Designing a minibinder against an archaeal DUF1805 domain-containing protein

Target sequence: MIQIENLSVEGEIYTGIKIDTKPAPIVLITGKKGFLMCGYLNMEAADKTGASAVSISGVNTFDDLLNKDVVKISAKARESGVKEGMKGREALRFL

Starting binder sequence: MEEFIRAFLEELEDIDEDDDERNGAKQRAFRRVFERMFDEYKDRGEDDDDYDEGFERFIDRFQTAFIEFHKRLNS

Co-folded model of the target and the binder:
């Protein structure tokens, strides 16, 4: 099953996508120019397309993406000011 | 070009770009295309020897389609 939802984060509207894979779901939240992604997705592929993306590990829900630490950062996202250790919700302002 | 991306782009051609509902329509188009891809993956996932490779291939196809979907939502 796939869930696609509009999410309100600090007064802005984002798109959340969750796919019920095993053992853990694929979870994403779109930013204005990039996105938060779970650890299943490939950061090198995101860099190749010029995407502004960050990866957060150990997530099962949209709240996990927002509340846990960024562990990988695309080149574009790093240029915008994203750093490891930020929470996903903090990184969204730069994405 | 991957067959999923082509199918998604074809569905987008019917969407009114001036409509406030255009993003909802794009979300529904992506959902329809994705559900076919995911159903095909689930049908294959019972073949033991290829399970991890099948999941990695599925992830790659999904990520490629998602990047295109994201571009269309924000363009």
């Amino acid at each position: 099953m796939i869930q696609i939802e509009n999410l309100s984060v600090e007064g802005e509207i984002y798109t959340g996508i969750k796919i019920d894979t095993k053992p853990a779901p694929i979870v994403l939240i779109t930013g204005k120019k990039g996105f938060l992604m779970c650890g299943y997705l490939n950061m090198e592929a995101a860099d190749k397309t010029g995407a502004s993306a960050v990866s957060i590990s150990g997530v099962n829900t949209f709240d996990d993406l927002l509340n846990k630490d960024v562990v990988k950062i695309s080149a574009k996202a790093r240029e915008s000011g994203v750093k490891e250790g930020m929470k996903g919700r903090e990184a969204l302002r730069f994405l | 070009m991957e067959e999923f991306i082509r199918a998604f782009l074809e569905e987008l051609e019917d969407i009114d770009e001036d409509d406030d509902e255009r993003n909802g329509a794009k979300q529904r188009a992506f959902r329809r295309v994705f559900e076919r891809m995911f159903d095909e993956y689930k049908d294959r996932g019972e073949d033991d020897d290829d399970y991890d490779e099948g999941f990695e291939r599925f992830i790659d196809r999904f990520q490629t389609a998602f990047i295109e979907f994201h571009k269309r939502l924000n363009s």

All structures and effects here come from computational prediction, and none has been confirmed by experiment.

1. Problem: Binder E35 rests on target I2, and binder F66 on target I17, L28, T30 and F35. What does E35M/F66I do? Solution: It is expected to reduce affinity, so the starting design remains the current lead. No reliable binding pose emerges. Isoleucine may be too small for the hydrophobic patch beneath the ring, although E35M could also contribute.

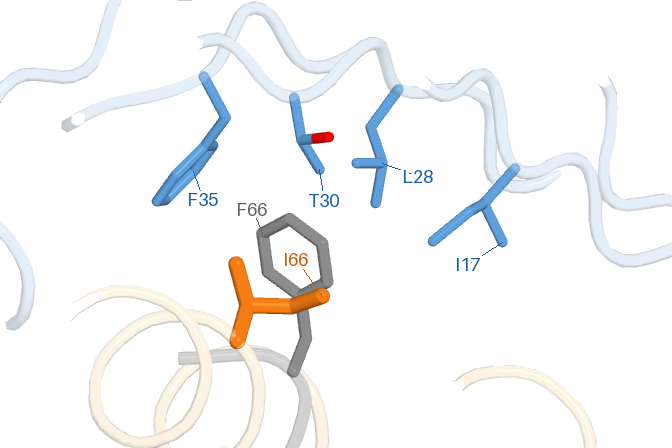
F66I beside target I17, L28, T30 and F35, with the old side chain gray, the new one orange and target residues blue. Here and below, any dashes link polar atoms that lie close in one sampled model; only those that persist from model to model count as bonds in the text.

2. Problem: Binder Y51 grazes target K22, F62 meets target I19 and L28, and F69 meets target I17. How does Y51D/F62L/F69M fare? Solution: The trial is predicted to be beneficial and becomes the current lead. L62 keeps target I19, while D51 and M69 make no lasting contact. Binder F30 and F34 take over target I17 from F66 and F69, so removing bulk may let the helices settle differently.

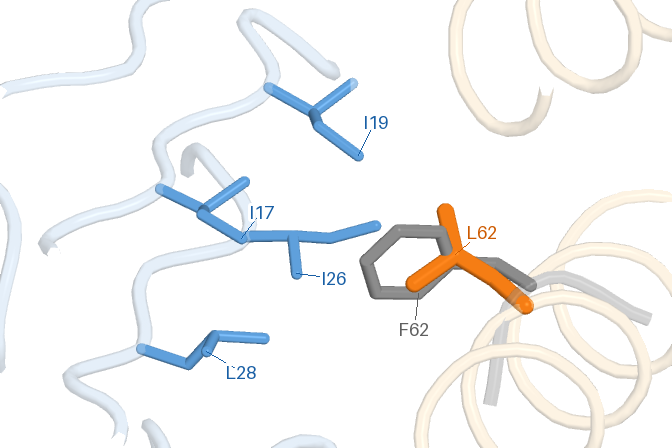
F62L with target I17, I19, I26 and L28.

3. Problem: Binder I5 has no stable partner, while F38 lies against target I19 and T21. What follows from I5V/F38L? Solution: The pair is predicted to be neutral and is not kept. V5 stays uninvolved, and L38 meets target I2 and I19, suggesting that leucine can supply enough hydrophobic surface here.

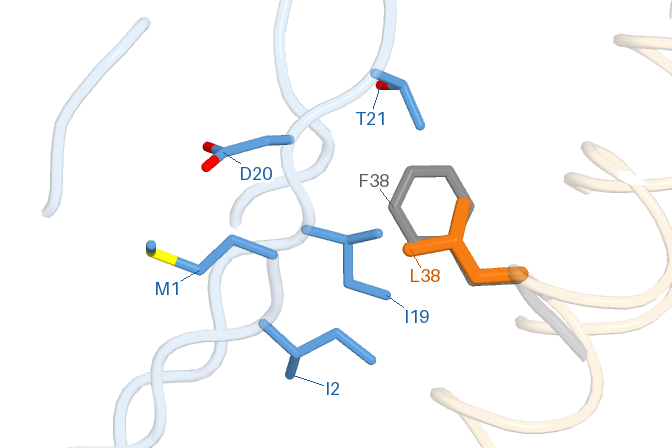
F38L with target M1, I2, I19, D20 and T21.

4. Problem: Binder F58 brushes target T21 and I26, I59 contacts target I26 and Y40, and F66 covers target L28, T30 and F35. What happens with F58A/I59R/F66Y? Solution: Affinity is expected to fall sharply, and the mutations are dropped. The binder cannot be placed with confidence. Removing a ring while adding a charge and a hydroxyl plausibly disrupts this largely nonpolar face.

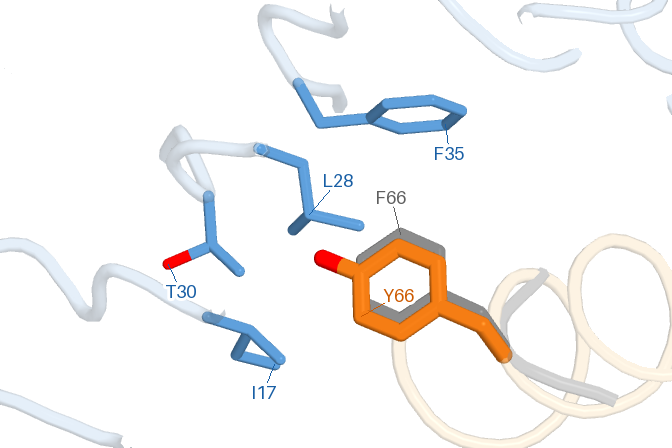
F66Y with target I17, L28, T30 and F35.

5. Problem: Binder F30 sits on target I17, and F66 on target L28, T30 and F35. What is the effect of F30Q/F66W? Solution: It is predicted to be strongly deleterious and is discarded. Q30 lets go of target I17, and W66 loses target T30. Binder H70 gains backbone hydrogen bonds, but these apparently cannot offset the poorer packing.

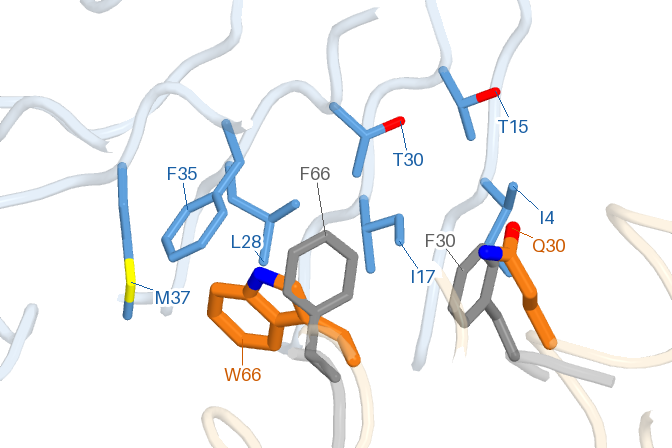
F66W and F30Q with target residues including I17, L28, T30 and F35.

6. Problem: Binder N23 scarcely reaches target N6, and F55 leans on target T21 and Y40. How does N23H/F55Y compare? Solution: Predicted affinity is essentially unchanged, and the current lead stands. H23 hydrogen-bonds to target N6, and Y55 adds target K22 and P23. Binder H70 loses its bond to the target G34 backbone, so gains and losses may cancel.

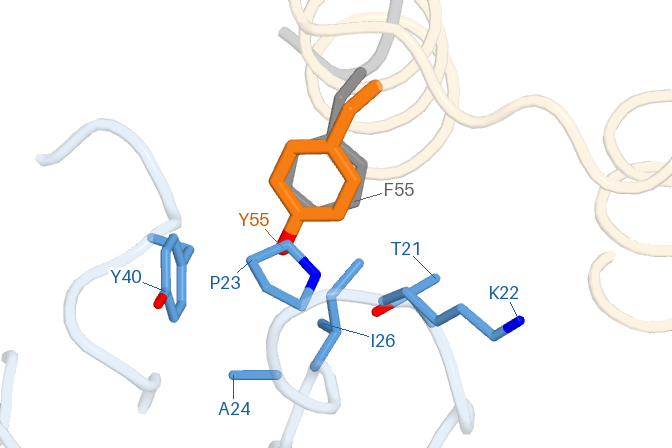
F55Y with target T21, K22, P23, A24, I26 and Y40.

7. Problem: Binder Q27 touches target I4 and T15 and hydrogen-bonds to target N6, while F55 meets target T21 and Y40. What about Q27T/F55Y? Solution: This pair is predicted to be harmful and is set aside. Y55 broadens its contacts and bonds to the target A24 backbone, but T27 retains only target I4. Since F55Y was tolerated in trial 6, suspicion falls on threonine's short reach.

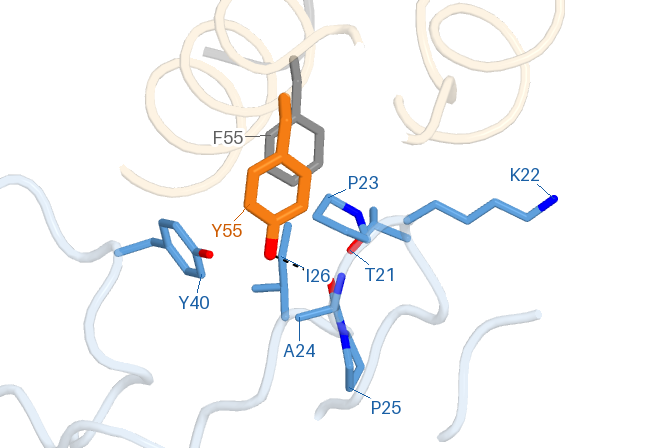
F55Y with target residues including T21, A24, I26 and Y40.

8. Problem: Binder Q27 hydrogen-bonds to target N6, and R31 to the target I2 backbone. What does Q27N/R31W bring? Solution: It is expected to reduce affinity greatly and is not adopted. No dependable pose is found. A shorter amide and a bulky indole may be unable to recreate those bonds.

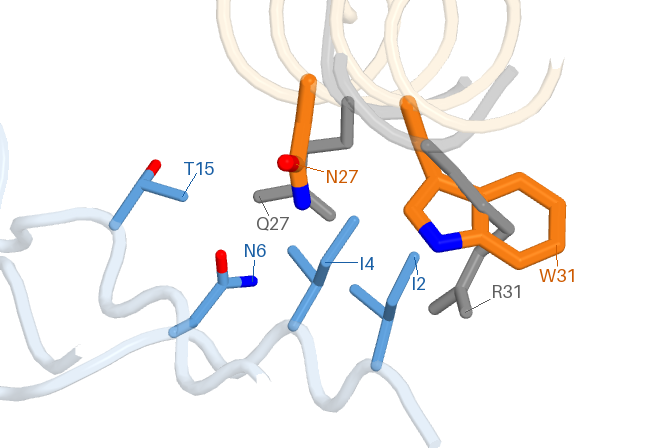
Q27N and R31W with target I2, I4, N6 and T15.

9. Problem: Binder F34 spans target I17 and I19, and D60 just brushes target N42. How does F34M/D60P turn out? Solution: The prediction is severely deleterious, leaving the current lead in place. The pose becomes uncertain. Proline probably distorts the binder's third helix, which obscures whether methionine could replace the ring.

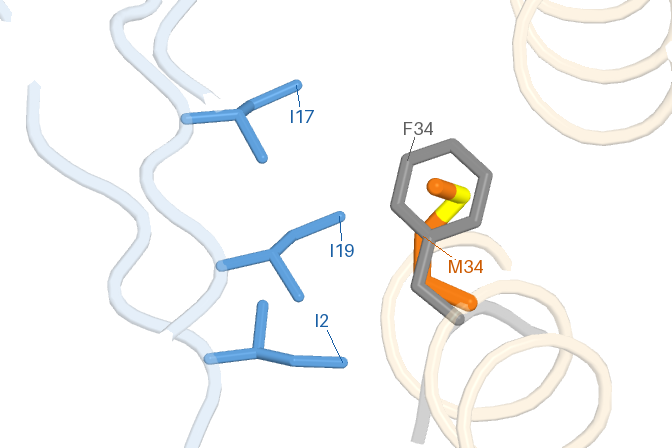
F34M with target I2, I17 and I19.

10. Problem: Binder N23 makes glancing contact with target N6, and F30 rests on target I17. What comes of N23R/F30Y? Solution: It is expected to enhance affinity and becomes the current lead. R23 reaches target I13, perhaps helped by its long aliphatic stem, while Y30 keeps a ring on target I17. Their contributions cannot be separated.

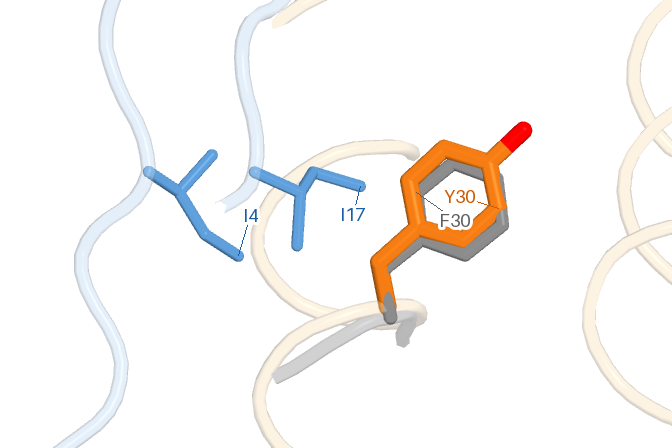
F30Y with target I4 and I17.

11. Problem: Binder D60 lies at the fringe of target N42, and F66 covers target L28, T30 and F35. What does D60E/F66L do? Solution: The trial is predicted to be deleterious and is dropped. E60 finds no regular partner, and L66 loses target T30. Leucine probably fills this patch less completely than phenylalanine.

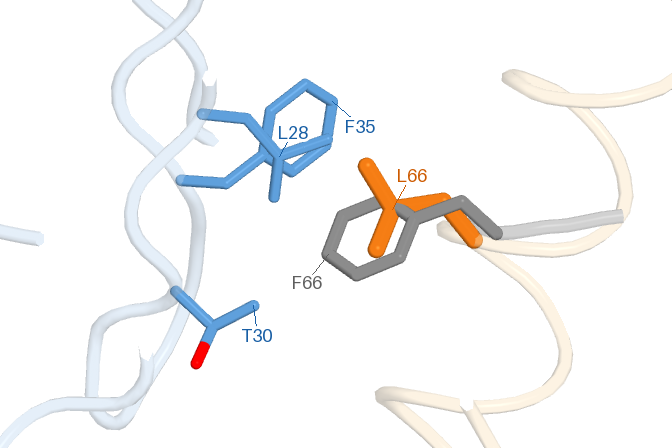
F66L with target L28, T30 and F35.

12. Problem: Binder R31 bonds to the target I2 backbone and touches target I4, while E35 lies against target I2. How does R31A/E35D fare? Solution: Expected affinity declines, so neither mutation is kept. D35 still meets target I2, but A31 hardly reaches target I4 and has no side-chain donor. The missing arginine is the likelier cause.

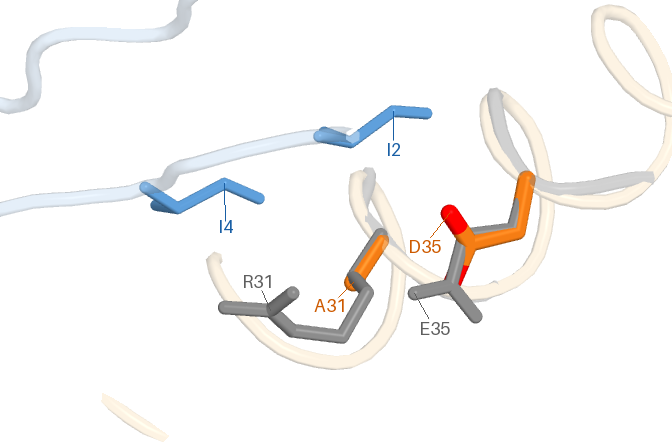
R31A and E35D with target I2 and I4.

13. Problem: Binder D48 has no consistent partner, whereas Q63 touches target L41 and N42 and bonds to the N42 backbone. What follows from D48G/Q63L? Solution: It is predicted to be harmful, and the current lead stays. L63 adds target M37 but forfeits the hydrogen bond. The amide may matter more than extra hydrophobic contact, though G48 could also loosen the binder's loop.

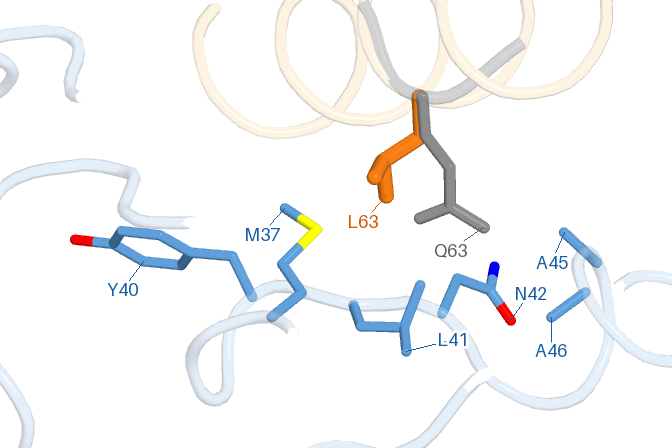
Q63L with target residues including M37, L41 and N42.

14. Problem: Neither binder A25 nor D43 steadily touches the target. What is the effect of A25M/D43E? Solution: The pair is predicted to be harmless, but is not carried forward. Both new side chains remain off the interface, which probably explains the indifference.

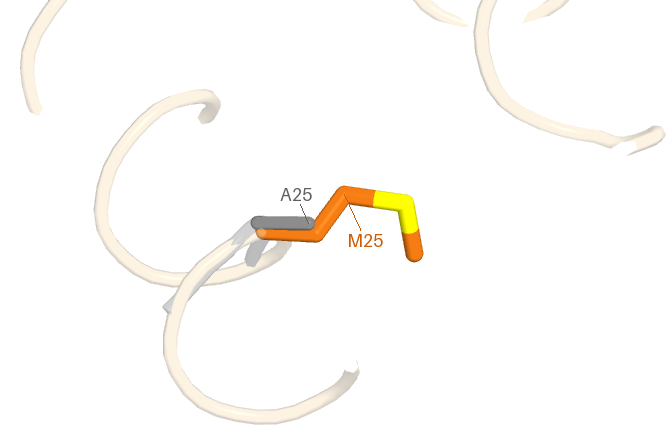
A25M, with no target residue close enough to be drawn.

15. Problem: Binder Q27 touches target I4 and T15 and bonds to target N6 and T15, while F38 covers target I2, I19 and T21. What happens with Q27Y/F38V? Solution: It is expected to reduce affinity substantially and is discarded. Y27 keeps only target I4, and V38 merely skims target I2 and I19. Lost hydrogen bonds may contribute, and valine seems too short where leucine sufficed.

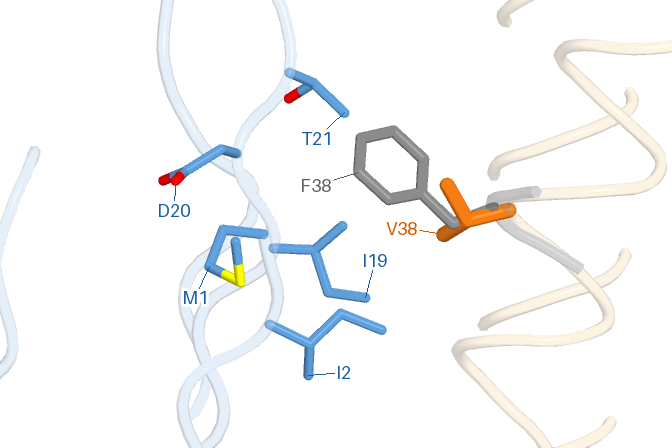
F38V with target M1, I2, I19, D20 and T21.

16. Problem: Binder K26 makes no sustained contact, and D49 grazes target K22. How does K26S/D49E compare? Solution: It is predicted to be helpful and becomes the current lead. S26 remains uninvolved, and E49 still only grazes target K22. Elsewhere, binder F58 gains target I19 and L62 gains target I26, but other contacts are lost, and the gain has no clear explanation.

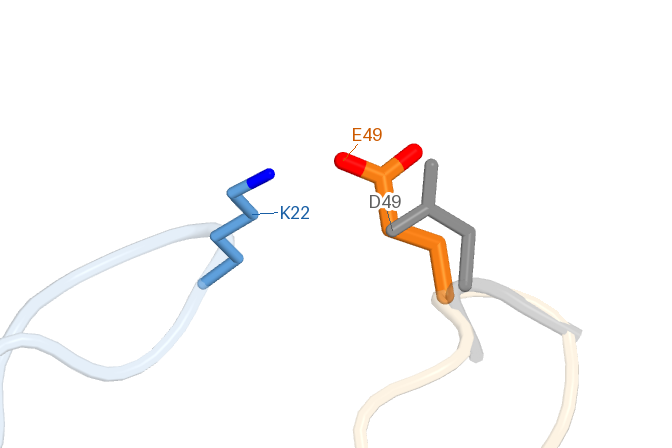
D49E with target K22.

The best design combines N23R/K26S/F30Y/D49E/Y51D/F62L/F69M from trials 2, 10 and 16. It is predicted to bind far better than the start, with a confidently modelled interface.

Final binder sequence: MEEFIRAFLEELEDIDEDDDERRGASQRAYRRVFERMFDEYKDRGEDDEDDDEGFERFIDRLQTAFIEMHKRLNS

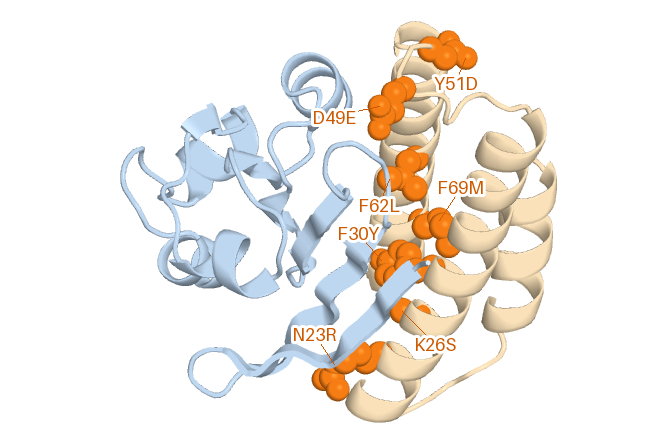
The final complex, with the target pale blue, the binder pale orange and side chains that differ from the start as orange spheres.

What does this target want? The predictions favor hydrophobic cover for its strands: binder Y30 and F34 on target I17, F34 and F38 on target I19, and F58, I59 and L62 around target I26, with an aromatic at binder 55 against target Y40. Leucine appears adequate at binder 38. Over target L28, T30 and F35, they favor F66, since every trial replacing it fared worse, though always alongside other mutations.

Around this core, the predictions favor long polar side chains: binder Q27 for target N6 and T15, R31 for the target I2 backbone, and Q63 for the target N42 backbone, with R23 reaching target I13. They argue against shortening these hydrogen-bonding residues or replacing them with hydrophobic ones, against small or polar side chains in the core, and against proline within a binding helix.